Mutating a minibinder against a Roseobacteraceae arsenate reductase

Target, arsenate reductase (possibly a single domain of the protein): MILYGLKNCDTCRAARKALKDIEFVDVREDGMPADVLDAALARFGKALLNTRSTTWRGLDEAERARPERDLLVVHPTLMKRPLIADGDEMHLGWGKDVQAALDV

Starting minibinder, 91 residues: SLEDYRRLRDRLLEIARANERGEYPDPYDAVDALESARDNFDPFSDDLAAEIADRLYRIEELIRAGQPAEARRLLERYFPPDDPEIRRLLQ

Predicted complex (target, then binder):
């Protein structure tokens, strides 16, 4: 089970504390494996992309028109977080549904 | 709600003050913290989300430019405890 997020994200910290000893990947520092990103995009589609972020609002029209995958490679903070991968399963965010699914 | 907005404001200000004190080793660490705090706030509308993001963007520009004290001061001006525009957009 691996948690993808940012070290300074309050929600990511809460999930790491609740999930104890989960492997953590900081997507700004370490990036996200291409296969994990592709699987997340297939699973969540547009829901993976945070277009309400200040990162998104700082992009010009040409940048916003790029494929979502390319945007997430260049701008990791556009990914909603945490993304939790456990084998073939993926969970996005830290809502009550995710917490219940992970027996937290 | 206005209470949820005030909780967001307080957290943003806490982060900006911590950054001004040098508690973040890299300006992008402080920016990540601000963005993550904003993401925990549910605006209920695209207009409110846009307004908050626009205000926060300018503060983050100052942080990236190495002006943490100016960023904290601007945050206090842009995110007052009771802002007429934010209140209107919450309704």
């Amino acid at each position: 089970m691996i948690l993808y997020g940012l070290k300074n994200c309050d929600t990511c910290r809460a999930a790491r504390k609740a999930l104890k000893d989960i492997e953590f990947v900081d997507v700004r520092e370490d990036g996200m494996p291409a296969d994990v990103l592709d699987a997340a995009l297939a699973r969540f589609g547009k829901a993976l992309l945070n277009t309400r972020s200040t990162t998104w609002r700082g992009l010009d029209e040409a940048e916003r028109a790029r494929p979502e995958r390319d945007l997430l490679v260049v701008h990791p903070t556009l990914m909603k977080r945490p993304l939790i991968a456990d084998g073939d399963e993926m969970h996005l965010g830290w809502g009550k549904d995710v917490q219940a699914a992970l027996d937290v | 709600s206005l209470e949820d907005y005030r909780r967001l404001r307080d957290r943003l200000l806490e982060i900006a003050r911590a950054n001004e004190r040098g508690e973040y080793p890299d300006p992008y660490d402080a920016v990540d913290a601000l963005e993550s705090a904003r993401d925990n706030f549910d605006p209920f509308s695209d207009d409110l989300a846009a307004e908050i993001a626009d205000r926060l963007y300018r503060i983050e520009e100052l942080i990236r430019a190495g002006q943490p004290a100016e960023a904290r001061r601007l945050l206090e001006r842009y995110f007052p405890p009771d802002d007429p525009e934010i209140r209107r957009l919450l309704q």

The site on the target combined charged residues, including Lys7, Asp10, Arg28, Arg52, Arg57 and Arg81, with small polar ones such as Asn8, Thr11, Asn50 and Thr54. The binder's second helix lay across most of it, and its third helix met the target between Arg52 and Arg57. All structures and binding outcomes here were predicted by computation, and none was measured. Each design was made from, and compared with, the best one so far, called the baseline. Mutations always refer to the binder.

The first design carried p.Ala33Ser in helix 2, where the alanine only grazed target Asn8. Predicted affinity decreased. The variant could not be placed reliably on the target, so no contacts were available to explain the loss.

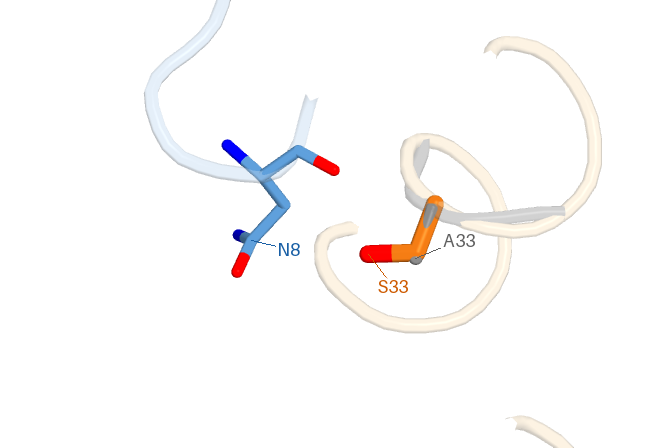
Close-up of p.Ala33Ser laid onto the baseline pose near target Asn8, with the old side chain gray, the new one orange and the target blue. Dashes in these pictures mark polar contacts in a single prediction; the description keeps to bonds found in a majority of the models.

Binder Glu35, in helix 2, rested against target Thr54 and hydrogen-bonded to its side chain and backbone. The charge reversal p.Glu35Lys was predicted to destabilize the complex severely. No dependable binding mode emerged, possibly because this design relied on the glutamate's hydrogen bonds.

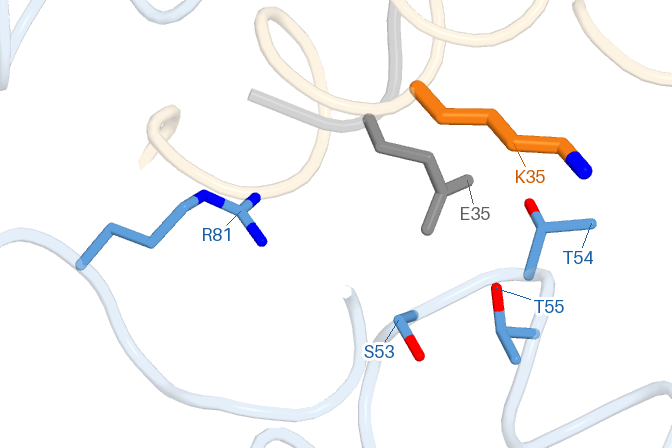
The p.Glu35Lys mutation with target Ser53, Thr54, Thr55 and Arg81.

With p.Glu35Gln, the same partner of target Thr54 became a neutral amide of similar size. The modelled interaction got weaker, and the binder's placement was again uncertain. In the starting design, this position seemed to prefer a carboxylate.

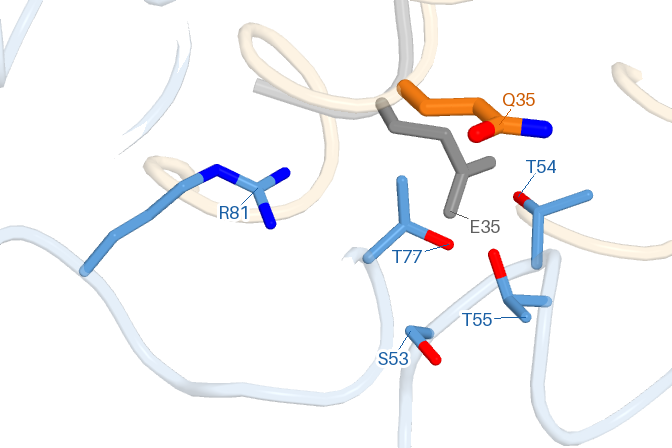
The p.Glu35Gln mutation among target Ser53, Thr54, Thr55, Thr77 and Arg81.

Next, p.Asp29Glu lengthened a helix 2 acid that formed a salt bridge with target Lys7, hydrogen-bonded to target Asn8 and lay near the like charge of target Glu29. It was predicted to be tolerated, without improving on the baseline. The glutamate kept these contacts, suggesting room for either length, although binder Asp32 stopped packing against target Arg28.

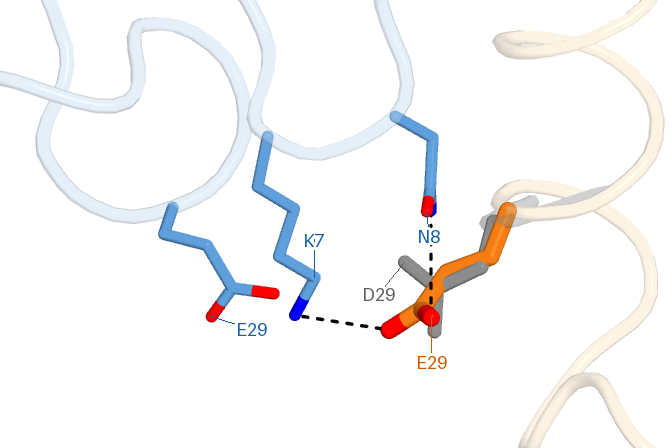
The p.Asp29Glu mutation beside target Lys7, Asn8 and Glu29.

In helix 3, p.Ala50Glu replaced an alanine that scarcely reached target Arg57. Predicted affinity was essentially unchanged, and the baseline stayed. The glutamate formed a salt bridge with that arginine, perhaps adding little because binder Asp54 already paired with it.

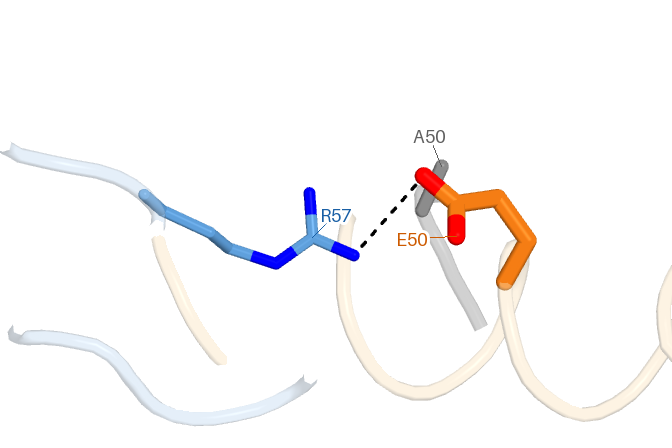
The p.Ala50Glu mutation and target Arg57.

Binder Tyr57, also in helix 3, lay against target Thr54, and p.Tyr57Ile exchanged its ring for a smaller, branched hydrocarbon. Predicted affinity increased greatly, and this design became the baseline. The isoleucine touched both Thr54 and Arg57 of the target. Binder Glu35 gained packing and hydrogen bonds with target Thr55, while binder Glu60 lost its hydrogen bond to target Thr54. Removing the ring may have let the helices settle more snugly.

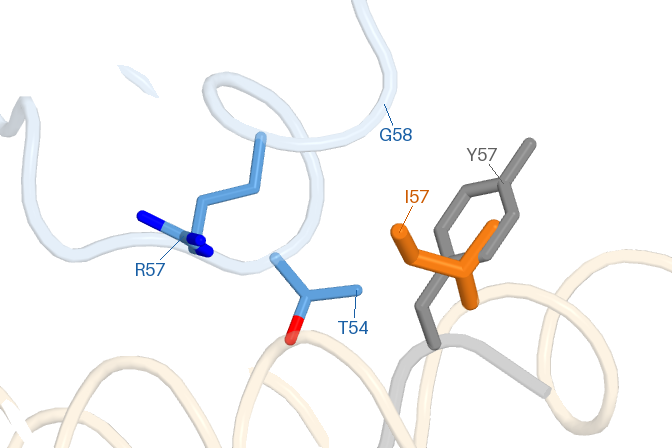
The p.Tyr57Ile mutation with target Thr54, Arg57 and Gly58.

The neighboring mutation p.Leu56Thr put a shorter, polar residue where leucine had packed against target Thr54. The modelled interaction got much weaker. The new side chain hardly reached Thr54, and the backbone of binder Ala53 lost its hydrogen bond to that residue. Leucine's nonpolar bulk probably helped seat the target threonine.

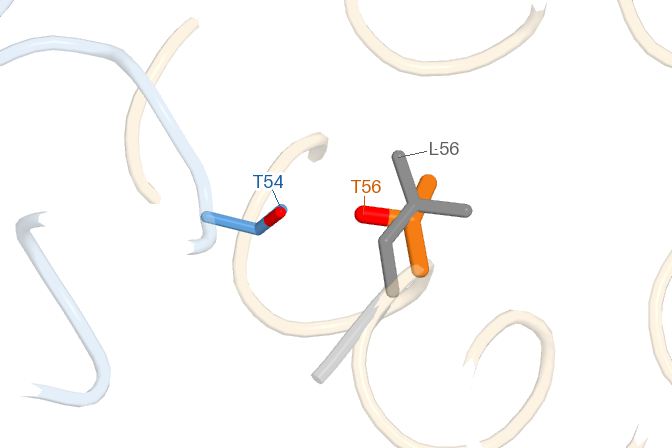
The p.Leu56Thr mutation next to target Thr54.

In helix 4, p.Tyr78Glu changed a residue that had no lasting contact with the target. The mutation was predicted to be advantageous and joined p.Tyr57Ile in the baseline. The glutamate made no steady contact either. Elsewhere, binder Arg38 gained a hydrogen bond to the backbone of target Arg52, and binder Ile57 came off target Thr54. The benefit was presumably indirect, and the contacts did not establish its cause.

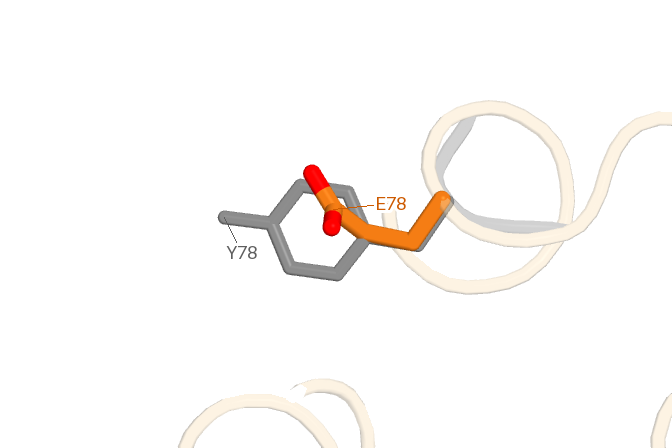
The p.Tyr78Glu mutation, with no target residue near enough to draw.

Binder Asn40 in helix 2 hydrogen-bonded to target Thr11, and p.Asn40Gln extended it by a methylene group. Predicted affinity decreased sharply. The hydrogen bond survived, but binder Asp42 lost its salt bridge with target Arg52, and binder Glu35 lost contacts with target Thr55 and Thr77. Accommodating the longer amide may have shifted the rest of the interface.

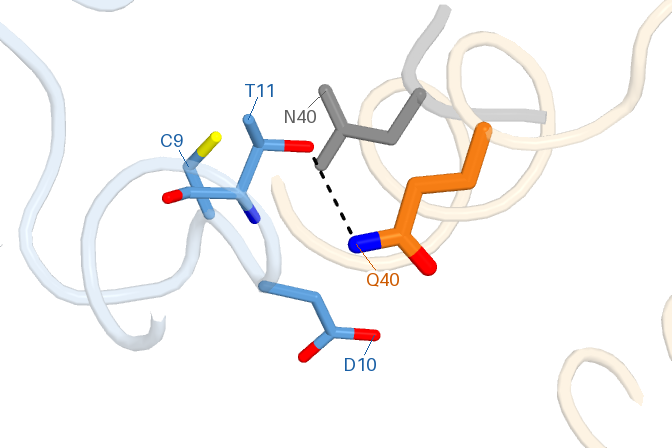
The p.Asn40Gln mutation near target Cys9, Asp10 and Thr11.

The mutation p.Ile57Leu moved the branch point of the helix 3 side chain that leaned on target Arg57. It was predicted to destabilize the complex. Leucine touched more of the target, reaching Thr54, Arg57 and Gly58, but binder Asp42 and Phe44 lost their polar contacts with target Arg52. Isoleucine's shape apparently suited the overall fit better than that of leucine or tyrosine.

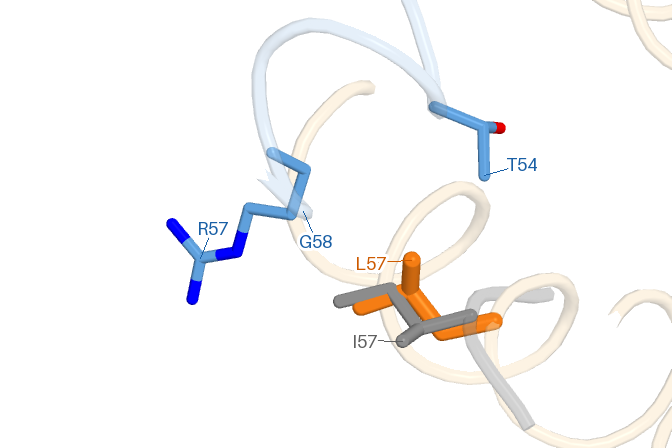
The p.Ile57Leu mutation with target Thr54, Arg57 and Gly58.

Binder Arg38 in helix 2 hydrogen-bonded to the backbone of target Arg52 while sitting close to its positive charge. With p.Arg38Met, the modelled interaction got weaker. Methionine only brushed that arginine, and the salt bridge from binder Asp42 disappeared. The lost polar contacts seemed to outweigh any relief from repulsion.

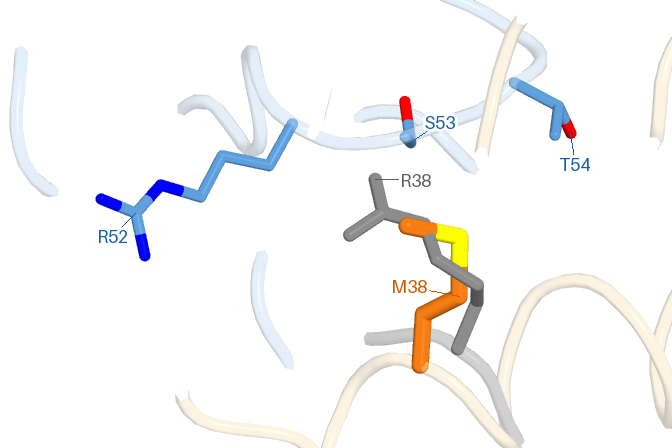
The p.Arg38Met mutation beside target Arg52, Ser53 and Thr54.

Another design, p.Leu56Asp, placed an acid where the helix 3 leucine met target Thr54. This was predicted to be highly damaging. Aspartate made only marginal contact, and binder Glu35 lost its hydrogen bonds to target Thr55. As with threonine, a short polar side chain seemed unable to replace leucine's packing.

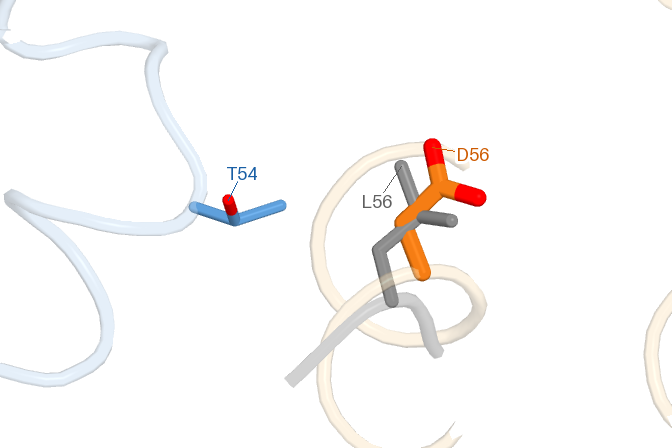
The p.Leu56Asp mutation and target Thr54.

Binder Ala53 in helix 3 nestled against target Thr54 and Arg57, with its backbone hydrogen-bonded to the threonine. Introducing p.Ala53Asn decreased predicted affinity greatly. Asparagine still touched target Arg57 and bonded to the backbone of target Arg52, but gave up the contacts with Thr54. The space was probably too tight for a larger residue.

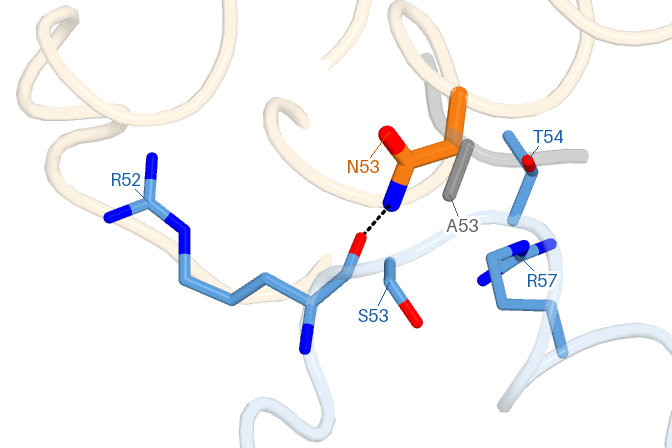
The p.Ala53Asn mutation among target Arg52, Ser53, Thr54 and Arg57.

The mutation p.Glu35Lys was then made in the current baseline, where the glutamate packed against target Thr54 and Thr77 and hydrogen-bonded to target Thr55. It was predicted to stabilize the complex and was carried forward. Lysine hydrogen-bonded to target Thr54 and Thr55 and stayed against Thr77. Binder Asp29 gained a salt bridge with target Arg28, and target Thr54 regained its hydrogen bond to binder Glu60 while losing the one to binder Ala53. The same mutation had been predicted to be very damaging in the starting design. The intervening p.Tyr57Ile and p.Tyr78Glu, alone or together, may have positioned the helix so that lysine could reach the threonine hydroxyls.

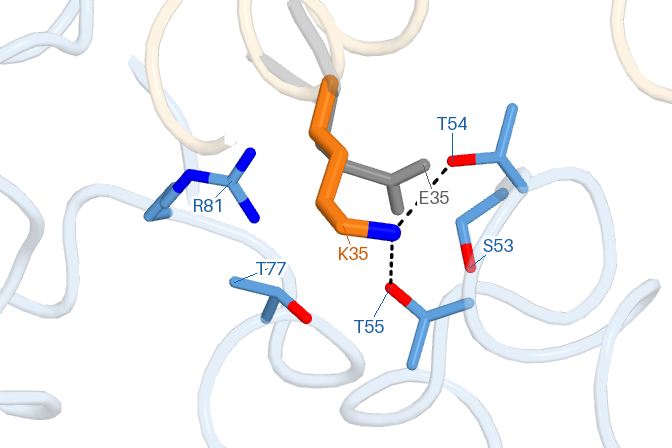
The p.Glu35Lys mutation with target Ser53, Thr54, Thr55, Thr77 and Arg81.

In the loop before helix 3, p.Ser45Glu altered a serine whose backbone hydrogen-bonded to target Arg52. The modelled interaction got far weaker, and no reliable arrangement of the complex was found. An acid near arginine might look attractive, but serine may have been needed to shape the loop.

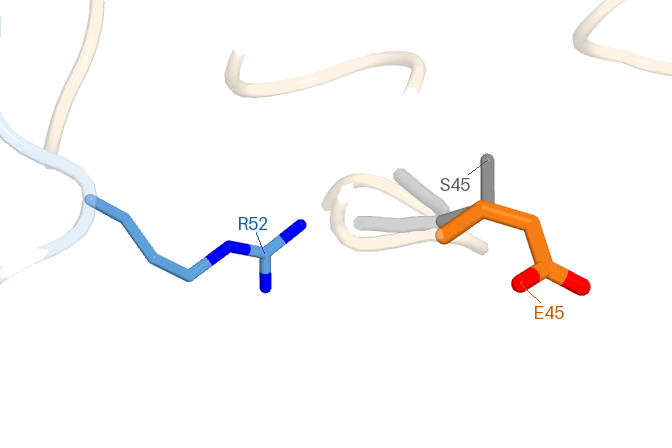
The p.Ser45Glu variant laid onto the baseline pose near target Arg52.

With p.Ala53Leu, a large hydrophobic residue replaced the helix 3 alanine lying against target Thr54 and Arg57. Predicted affinity decreased steeply, and the binder's position could not be settled. Together with the asparagine result, this suggested a size limit regardless of polarity.

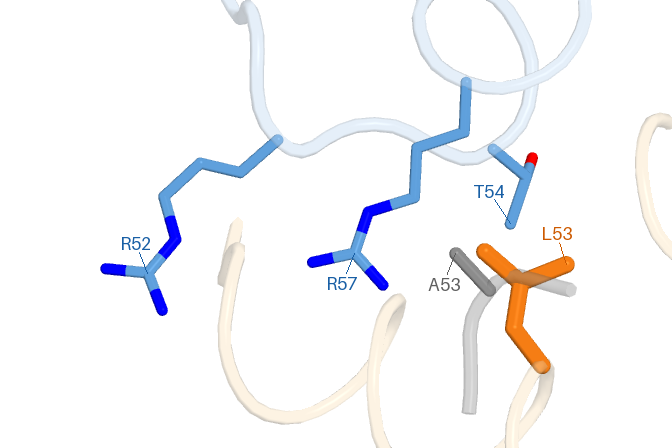
The p.Ala53Leu mutation beside target Arg52, Thr54 and Arg57.

Binder Asp39 in helix 2 hydrogen-bonded to target Asn50 and formed a salt bridge with target Arg81. Removing its side chain through p.Asp39Gly was predicted to destabilize the complex greatly. No trustworthy pose resulted. Glycine could supply neither side-chain interaction and may also have loosened the helix.

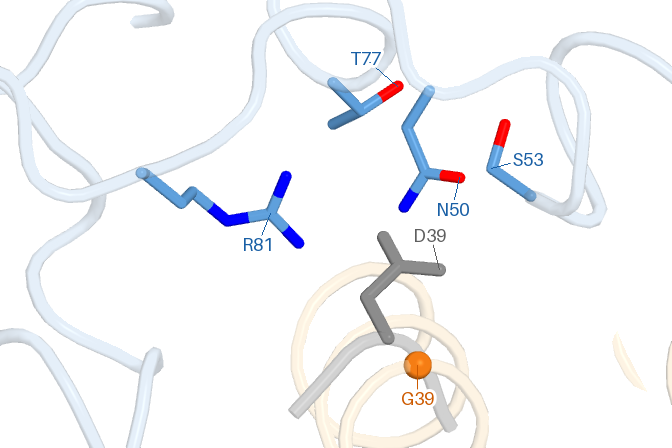
The p.Asp39Gly variant laid onto the baseline pose with target Asn50, Ser53, Thr77 and Arg81.

In helix 1, p.Arg11Met removed a charge that paired with target Asp10 and lay near target Arg13. It was predicted to be severely damaging, and the binding mode was left uncertain. The salt bridge was probably worth more than the nearby repulsion cost.

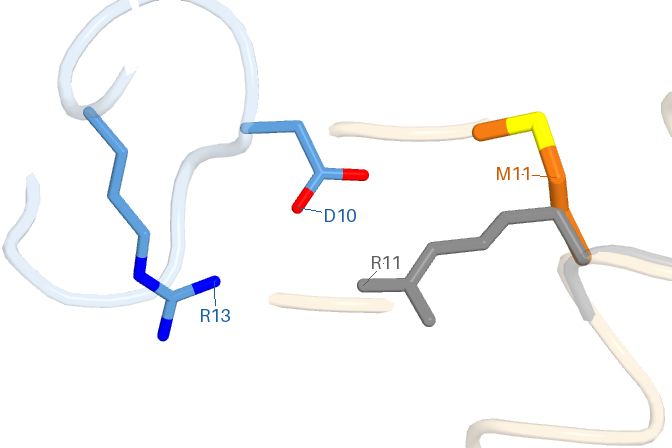
The p.Arg11Met variant laid onto the baseline pose near target Asp10 and Arg13.

The best design overall combined p.Glu35Lys, p.Tyr57Ile and p.Tyr78Glu. Its predicted affinity was far higher than that of the starting design, and its interface was modelled with confidence.

Final sequence: SLEDYRRLRDRLLEIARANERGEYPDPYDAVDALKSARDNFDPFSDDLAAEIADRLIRIEELIRAGQPAEARRLLEREFPPDDPEIRRLLQ

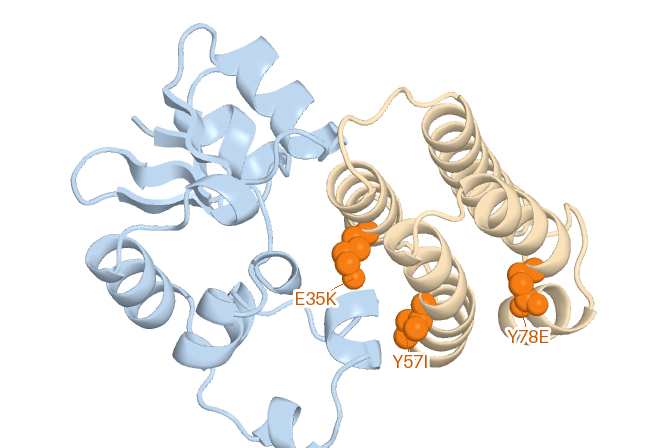
The whole final complex, with the target pale blue, the binder pale orange and the side chains changed by p.Glu35Lys, p.Tyr57Ile and p.Tyr78Glu as orange spheres.

The predictions favored a binder that matched the target's charges. Binder Arg11 paired with target Asp10, binder Asp39 with target Arg81, and an acid of either length at binder position 29 with target Lys7. Binder Asp32 and Asp54, never mutated, paired with target Arg28 and Arg57 respectively. Target Arg52 was held by binder Arg38, Asp42 and Asp46 and by the backbone of binder Phe44 and Ser45, while target Thr11 was best served by the short amide of binder Asn40.

Around target Thr54 and Arg57, the predictions favored a close nonpolar fit from the binder: a small alanine at 53, leucine at 56 and isoleucine at 57. Lysine at binder position 35 was favored only in the design already carrying Ile57 and, away from the interface, Glu78. They argued against enlarging binder positions 40 or 53, putting short polar residues at 56, serine at 33 or glutamate at 45, and removing the charged side chains at 11, 38 or 39.